# Variants of a minibinder against cytochrome-b5 reductase

The target was cytochrome-b5 reductase from Pentapetalae, possibly a single domain of it.

Target sequence: NVPNTPCVFLGCLDPEKFKDFKLVKRTQLSHNVAKFKFALPTPTSVLGLPIGQHISCRGKDSLNEDVVKPYTPTTLDSDVGYFELVIKMYPQGRMSQHFQVMCEGDYLAVKGPK

Starting binder sequence: QNSFFGFSSEEEEKEFKIMLKILKEIEIDSEIREYMREIFSEGKNDPKKYLEARRLFDSLVEQDKED

Computed backbone of the complex, before any changes:
């Protein structure tokens, strides 16, 4: 093995485990839609999500109970180092409740692709 | 004769107009629909932008179905 040789990551996702990704930017697009930018482990990492598939996101609803919901990022694997979700906040959506209170620096648990 | 000014195909343009209609029916704000139109317009000569618009559409519809 050659030390310090750059490696191309094939993807940051694990189909069997949730991994945590840090929210680095939240941008409000309308009164109830926001864009959430998440960092990948390195600036050259790719998410590894084939077109037509989605990721499973895990969060907490307003009763602090676990909820899992699929989402399709708007970004592609050519967007290295990050992925973005555009989320509509539904007042009674359990996963929406999680996203509504997320702040920059918080983590989102993500599994996939699926 | 068809005029394909700025679109990758006639079928993609027609599909995109249907996408915008669906977003209106599920009450996506006009600001978001205009954002979609801007991405689609940029995608006339950039397949990556077309895919971005498509993925945004799929994401918003997917979110609506699961509530």
């Amino acid at each position: 093995n050659v030390p310090n040789t750059p490696c191309v990551f094939l993807g940051c996702l694990d189909p069997e485990k949730f991994k945590d990704f840090k929210l680095v930017k939240r941008t409000q697009l309308s009164h109830n839609v926001a864009k959430f930018k998440f960092a990948l482990p390195t600036p050259t990492s790719v998410l590894g999500l084939p077109i037509g598939q989605h990721i499973s996101c895990r969060g907490k609803d307003s009763l602090n109970e676990d909820v899992v919901k699929p989402y399709t990022p708007t970004t592609l694997d050519s967007d290295v180092g990050y992925f973005e979700l555009v989320i509509k906040m539904y007042p009674q959506g359990r996963m929406s409740q999680h996203f509504q209170v997320m702040c920059e620096g918080d983590y989102l648990a993500v599994k996939g692709p699926k | 004769q068809n005029s394909f000014f700025g679109f990758s195909s006639e079928e993609e343009e027609k599909e995109f107009k249907i996408m915008l209609k669906i977003l209106k029916e599920i009450e996506i704000d006009s600001e978001i629909r205009e954002y979609m139109r801007e991405i689609f317009s940029e995608g006339k000569n950039d397949p990556k932008k077309y895919l971005e618009a498509r993925r945004l559409f799929d994401s918003l519809v997917e979110q609506d179905k699961e509530d």

All structures and binding effects were computational predictions, and none was measured experimentally.

## Glutamine in place of Leu56, serine in place of Asp67

In the starting design, the first incumbent, Leu56 of helix 3 rested against target Thr74 and Val86. The terminal Asp67 formed a salt bridge with target Lys69 and touched Tyr90. What these changes were predicted to do was weaken binding. The variant could not be placed reliably, perhaps because polar glutamine suited Val86 poorly.

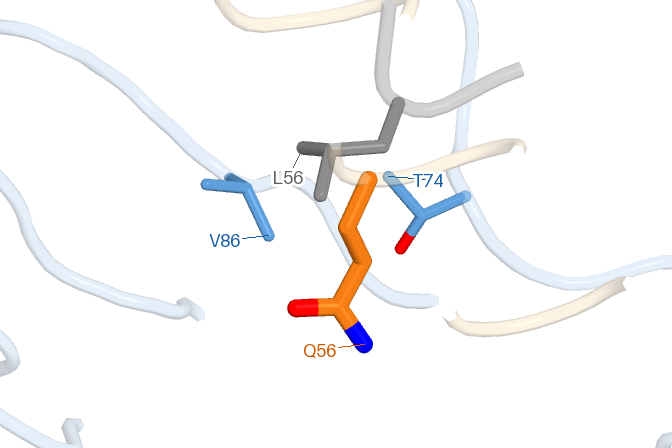
Glutamine (orange) in place of Leu56 (gray), with target Thr74 and Val86 (blue). Only one of the repeated predictions is pictured each time, with dashes for its possible hydrogen bonds; the discussion ignores those that don't recur across predictions.

## Threonine in place of Ile32, tyrosine in place of Asp67

Ile32 of helix 2 lay against target Leu29, Ser30 and Val33, and Asp67 paired with target Lys69. When binding was assessed, the variant was predicted to bind far less strongly than the incumbent. Its position was uncertain; smaller, more polar threonine may have covered the hydrophobic patch inadequately.

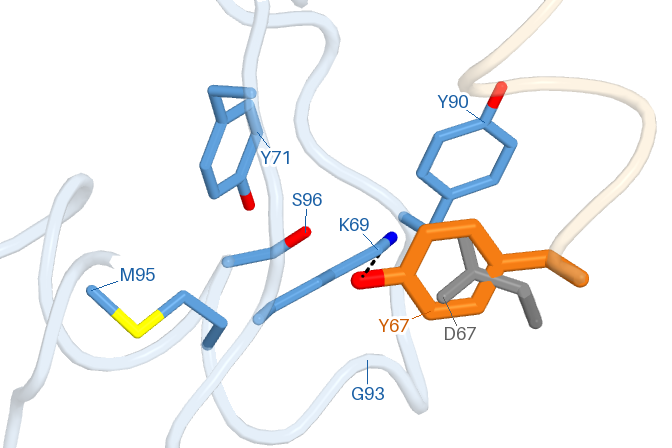
Tyrosine in place of Asp67, with target residues including Lys69 and Tyr90.

## Leucine in place of Ile32, glutamate in place of Gln63

Ile32 covered target Leu29 and Val33, while Gln63 of helix 3 touched target Tyr71 and hydrogen-bonded to the Val86 and Lys88 backbone. There was reason to expect much weaker binding. No dependable complex emerged. Glutamate lacks glutamine's hydrogen-bond donor, which the target backbone may have required.

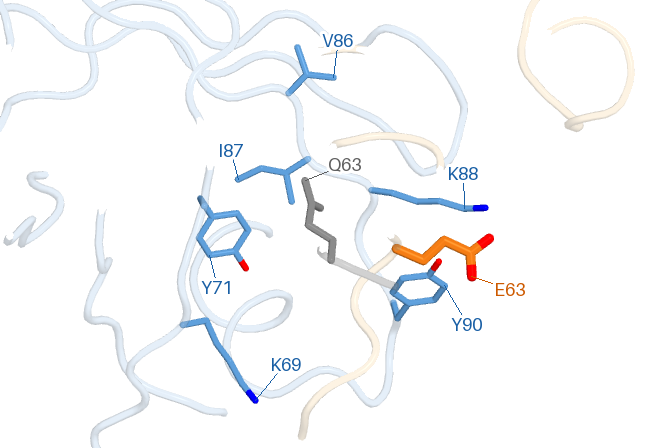
Glutamate in place of Gln63, with target Tyr71, Val86, Lys88 and neighbors.

## Glycine in place of Glu27, glutamine in place of Asp67

Loop residue Glu27 only grazed target Lys88, and Asp67 contacted target Lys69 and Tyr90. Predicted affinity improved greatly, and the variant became the incumbent. The Gly27 backbone hydrogen-bonded to Lys88, possibly helped by glycine's flexibility. Gln67 retained Tyr90 without the salt bridge, and binder Glu66 no longer leaned on Lys69. Neither change was tested alone.

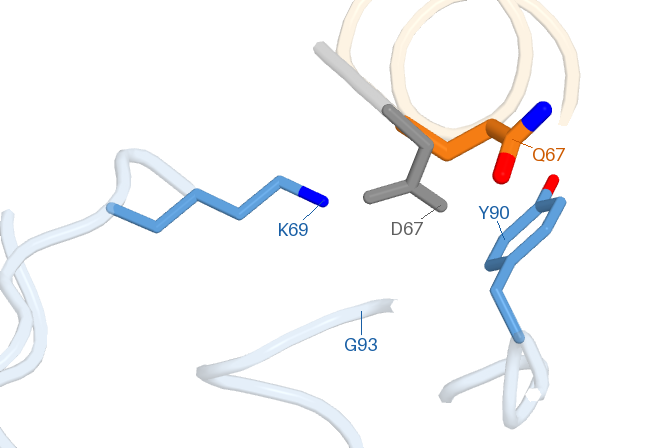
Glutamine in place of Asp67, with target Lys69, Tyr90 and Gly93.

## Leucine in place of Arg55, phenylalanine in place of Leu56

Arg55 of helix 3 hydrogen-bonded to the backbone of target Pro73 and Thr75 and touched Thr74 and Leu76; Leu56 met target Thr74 and Val86. The modelled effect was to weaken binding. Leu55 preserved the packing but could not supply the hydrogen bonds, a plausible cost. Phe56 exchanged Thr74 for target Leu29.

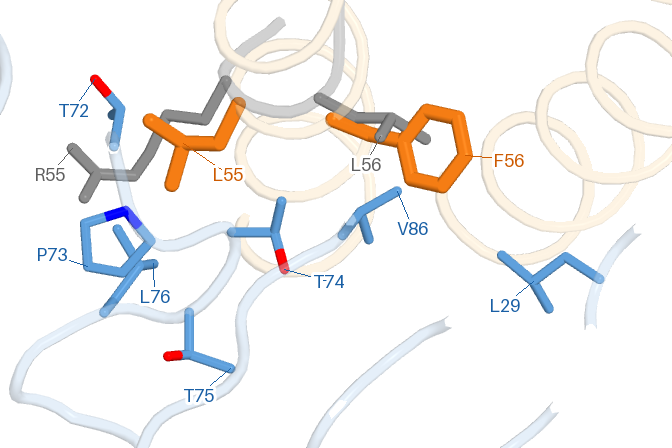
Leucine in place of Arg55 and phenylalanine in place of Leu56, with target Leu29, Thr72 to Leu76, and Val86.

## Proline in place of Asp29, methionine in place of Arg55

Loop residue Asp29 hydrogen-bonded to target His31, and Arg55 to the target backbone. The variant was predicted to bind less strongly than the incumbent. Pro29 touched target Ser30 and Val33, and Met55 touched Thr74 and Leu76. Binder Ile26 gained a backbone bond to target Lys88, while binder Tyr35 left target Leu29. Losing hydrogen bonds at both changed positions probably outweighed the gains.

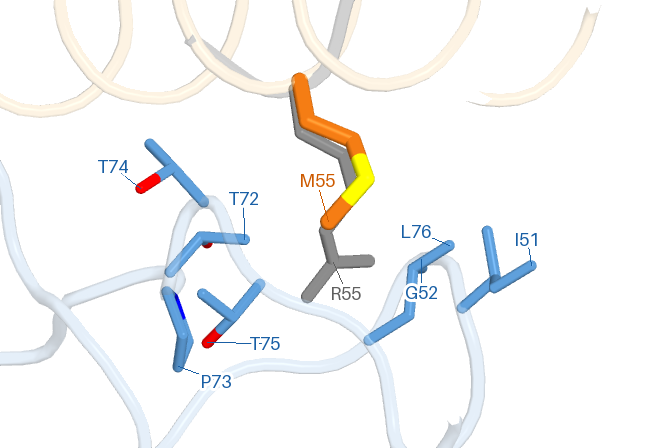
Methionine in place of Arg55, with target residues including Thr72 to Leu76.

## Methionine in place of Leu60, glutamate in place of Gln67

Leu60 of helix 3 had no persistent target contact, and Gln67 lay against target Tyr90. There was reason to expect far weaker binding. Yet Met60 reached target Val86, and Glu67 restored the Lys69 salt bridge. Binder Ser59 lost its bond to the target Thr72 backbone, but the contacts did not readily explain so large a decline.

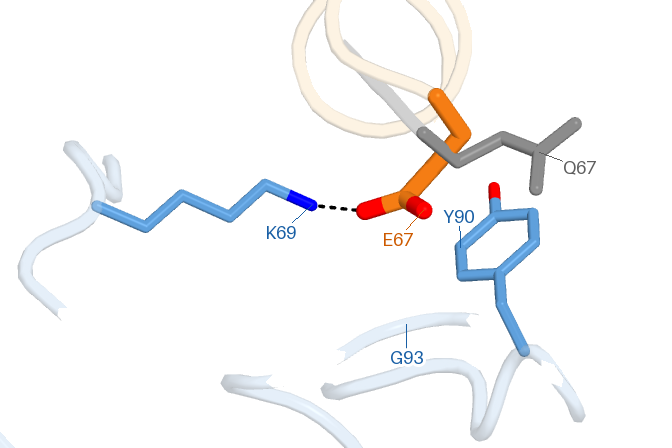
Glutamate in place of Gln67, with target Lys69, Tyr90 and Gly93.

## Asparagine in place of Ser59, methionine in place of Glu62

In helix 3, Ser59 hydrogen-bonded to the target Thr72 backbone, while Glu62 had no lasting contact in the incumbent. Computed affinity improved, and both changes were carried forward. Asn59 bridged the backbones of Thr72 and Val86, and Met62 settled against target His54, Pro70 and Tyr71. The amide's longer reach and methionine's fit against these rings could both have helped. Binder Arg55 also traded a bond to target Pro73 for one to Leu49.

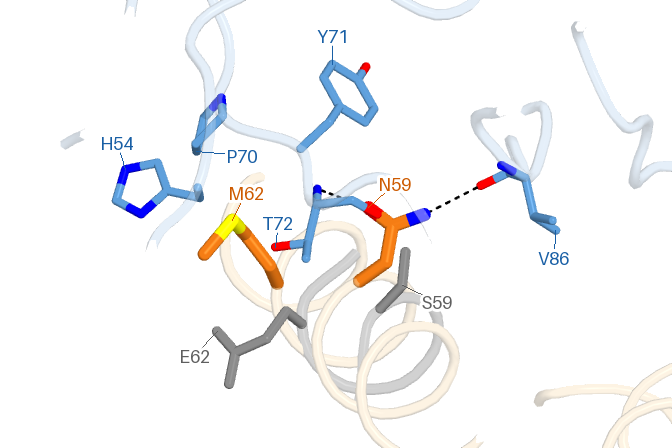
Asparagine in place of Ser59 and methionine in place of Glu62, with target His54, Pro70 to Thr72, and Val86.

## Alanine in place of Glu31, glutamate in place of Lys48

Glu31 of helix 2 touched target Ser30; Lys48 of helix 3 touched target Leu76 and formed a salt bridge with Asp79. The predicted effect was to leave binding about as it was, so the incumbent stayed. Ala31 merely brushed target Leu29 and Ser30, while Glu48 kept Leu76 and hydrogen-bonded to Ser78. The salt bridge thus appeared replaceable.

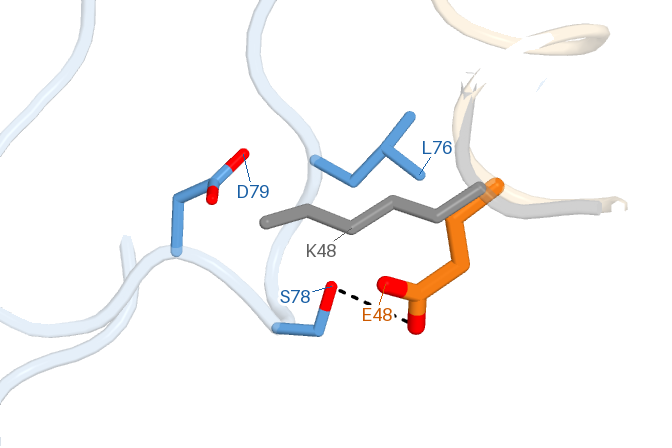
Glutamate in place of Lys48, with target Leu76, Ser78 and Asp79.

## Methionine in place of Ile28, leucine in place of Gln63

Loop residue Ile28 skimmed target Lys88, and Gln63 bonded to the backbone of target Val86 and Lys88. The variant was modelled as binding far less strongly than the incumbent. Met28 lay against Lys88, and Leu63 against target Tyr71 and Tyr90. The missing amide bonds were a likely cause, although binder Asp29, Ile32 and Arg55 also lost contacts.

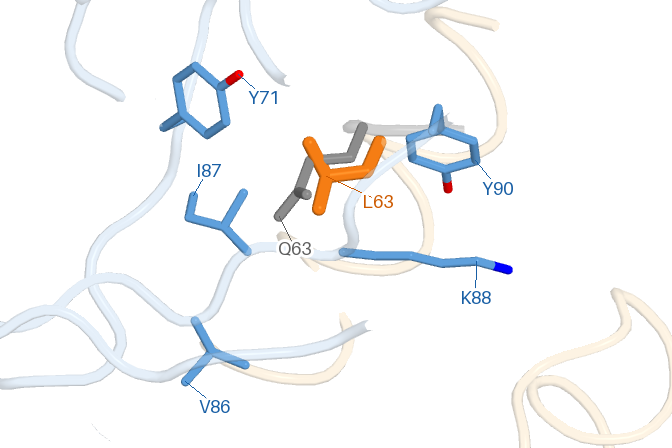
Leucine in place of Gln63, with target Tyr71, Val86 to Lys88, and Tyr90.

## Asparagine in place of Arg55, glutamine in place of Met62

Arg55 bonded to the backbone of target Leu49, Pro50 and Thr75, and Met62 covered target His54, Pro70 and Tyr71. There was reason to expect binding neither stronger nor weaker, and the incumbent stayed. Asn55 bonded to the target Pro73 and Thr74 backbone, Gln62 touched Pro70 and bonded to Thr72, and binder Glu66 paired with target Lys69. These polar contacts apparently offset those lost.

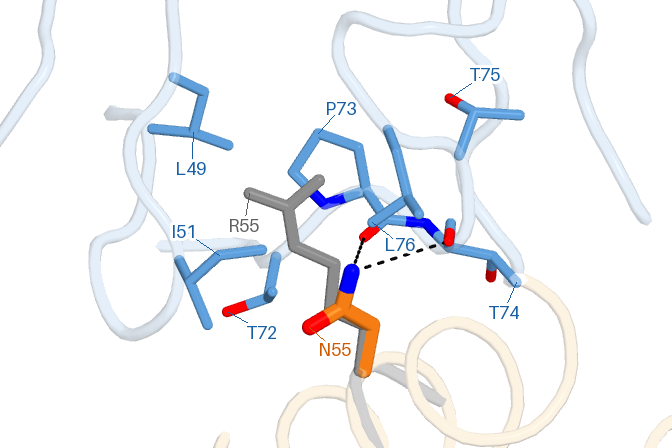
Asparagine in place of Arg55, with target Leu49, Ile51 and Thr72 to Leu76.

## Valine in place of Leu56, methionine in place of Gln67

Leu56 contacted target Thr74 and Val86, and Gln67 contacted target Tyr90. Predicted affinity was greatly reduced. The binding arrangement was unresolved. Valine is shorter than leucine and less favorable in helices, which may have mattered.

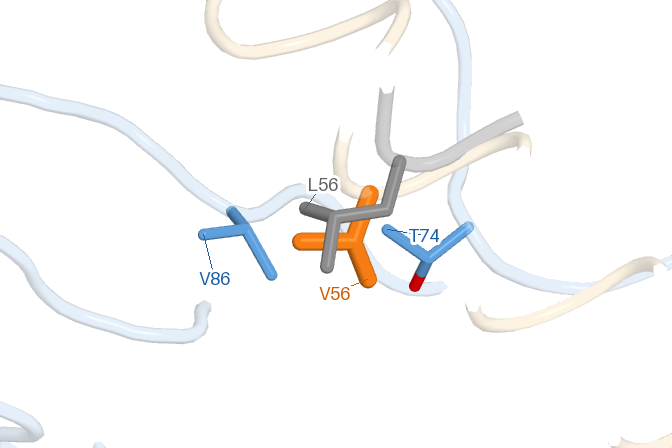
Valine in place of Leu56, with target Thr74 and Val86.

## Proline in place of Glu31, arginine in place of Met62

Glu31 touched target Ser30, and Met62 lay across target His54, Pro70 and Tyr71. The computed effect was to weaken binding. Pro31 retained Ser30, while binder Asp29 switched its hydrogen bond from Ser30 to target His31. Arg62 kept His54 and Pro70 but lost Tyr71, suggesting that a charged side chain suited these rings less well.

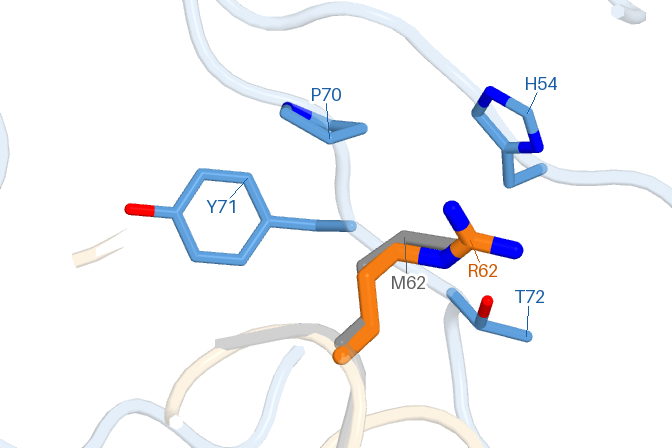
Arginine in place of Met62, with target His54 and Pro70 to Thr72.

## Isoleucine in place of Asp29, methionine in place of Leu56

Asp29 hydrogen-bonded to target Ser30, and Leu56 abutted target Thr74 and Val86. The variant was predicted to bind much less strongly than the incumbent. It had no reliable placement. Isoleucine could not reproduce the hydrogen bond, and methionine may have lacked the shape needed beside Val86.

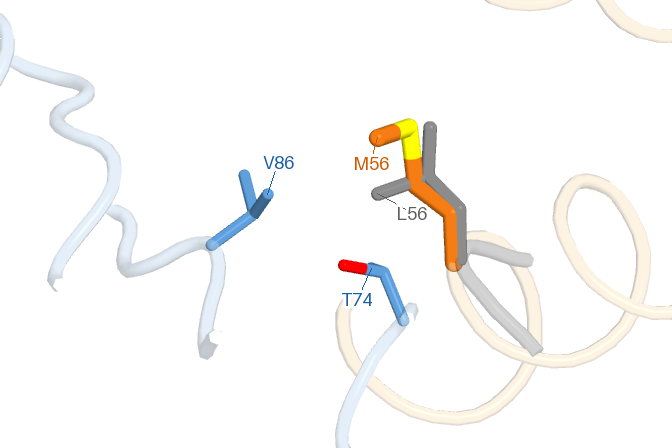
Methionine in place of Leu56, with target Thr74 and Val86.

## Glycine in place of Glu52, serine in place of Leu56

Glu52 of helix 3 touched target Leu76 and sat near the like-charged Asp79; Leu56 met target Thr74 and Val86. There was reason to expect far weaker binding. The complex could not be modelled with confidence. Both changes removed packing surface, and glycine may also have loosened the helix.

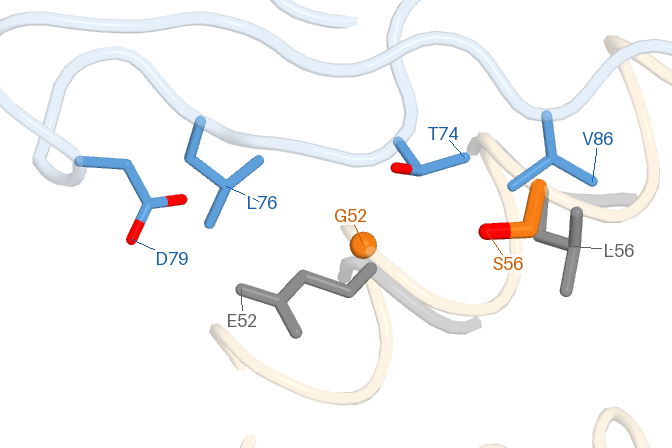
Glycine in place of Glu52 and serine in place of Leu56, with target Thr74, Leu76, Asp79 and Val86.

## Threonine in place of Arg55, proline in place of Asp64

Arg55 contacted target Leu49, Pro50 and Thr72 to Leu76, while the backbone of Asp64, in helix 3, bonded to target Tyr90. Modelled affinity fell sharply. No trustworthy structure of the complex resulted. Proline may have distorted the helix beside Gln63, and threonine may have been too short to reach the target backbone.

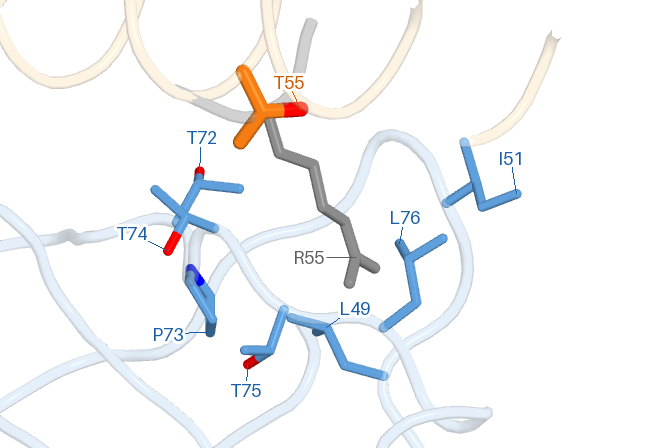
Threonine in place of Arg55, with target Leu49, Ile51 and Thr72 to Leu76.

## Tryptophan in place of Tyr35, valine in place of Glu52

Tyr35 of helix 2 rested against target Leu29, and Glu52 touched target Leu76 near Asp79. What these changes were predicted to do was strengthen binding, and the variant became the incumbent. Trp35 spanned target Leu29 and Val86, while Val52 kept Leu76 without a negative charge beside Asp79. Broader hydrophobic coverage and reduced repulsion were both plausible reasons. Binder Asp29 gained a bond to target His31, and binder Lys48 lost its salt bridge.

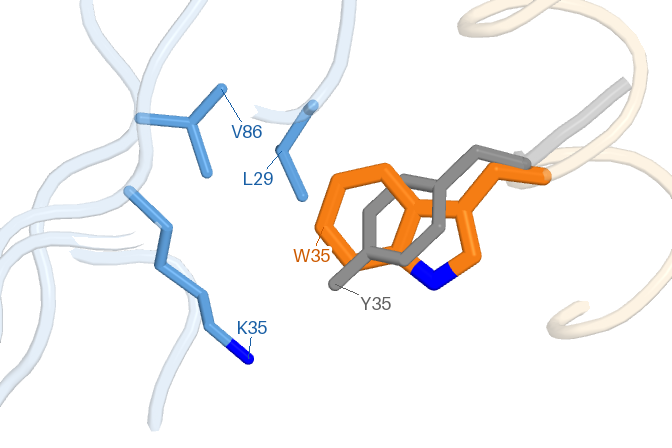
Tryptophan in place of Tyr35, with target Leu29, Lys35 and Val86.

## The final design and the target's preferences

The best design carried Gly27, Trp35, Val52, Asn59, Met62 and Gln67. It had a confidently modelled interface and was predicted to bind far more strongly than the starting design.

Final binder sequence: QNSFFGFSSEEEEKEFKIMLKILKEIGIDSEIREWMREIFSEGKNDPKKYLVARRLFDNLVMQDKEQ

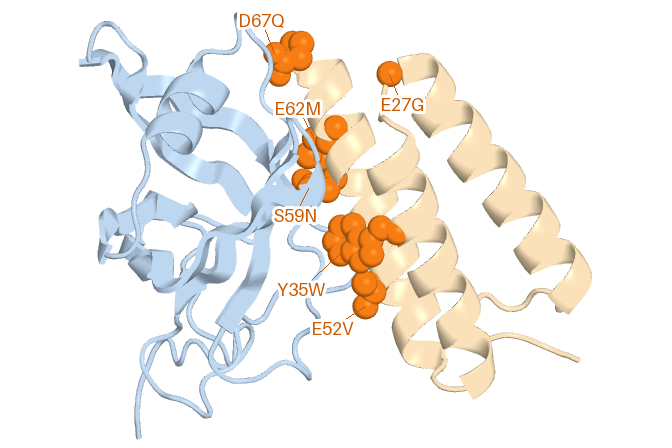
The final complex, with the target pale blue, the binder pale orange and the changed side chains as orange spheres.

Because changes came in pairs, individual preferences remained inferences. The predictions favored hydrophobic binder residues over the target's nonpolar patches: Ile32 and Trp35 at Leu29, Leu56 and Trp35 at Val86, and Val52 at Leu76. Met62 suited the target's His54, Pro70 and Tyr71, although glutamine appeared tolerable. Every variant that replaced Leu56 or Ile32 fared worse, even with a similar side chain.

The predictions also favored hydrogen bonds to the target backbone, from arginine or asparagine at binder position 55, asparagine at 59, glutamine at 63 and the main chain of Gly27. Binder Asp29 supplied polar contacts to target Ser30 and His31, and Gln67 lay against target Tyr90, whereas salt bridges to target Lys69 and Asp79 appeared dispensable. The predictions argued against nonpolar side chains at binder positions 29, 55 and 63, charged ones at 62 and 63, and proline or glycine within helix 3.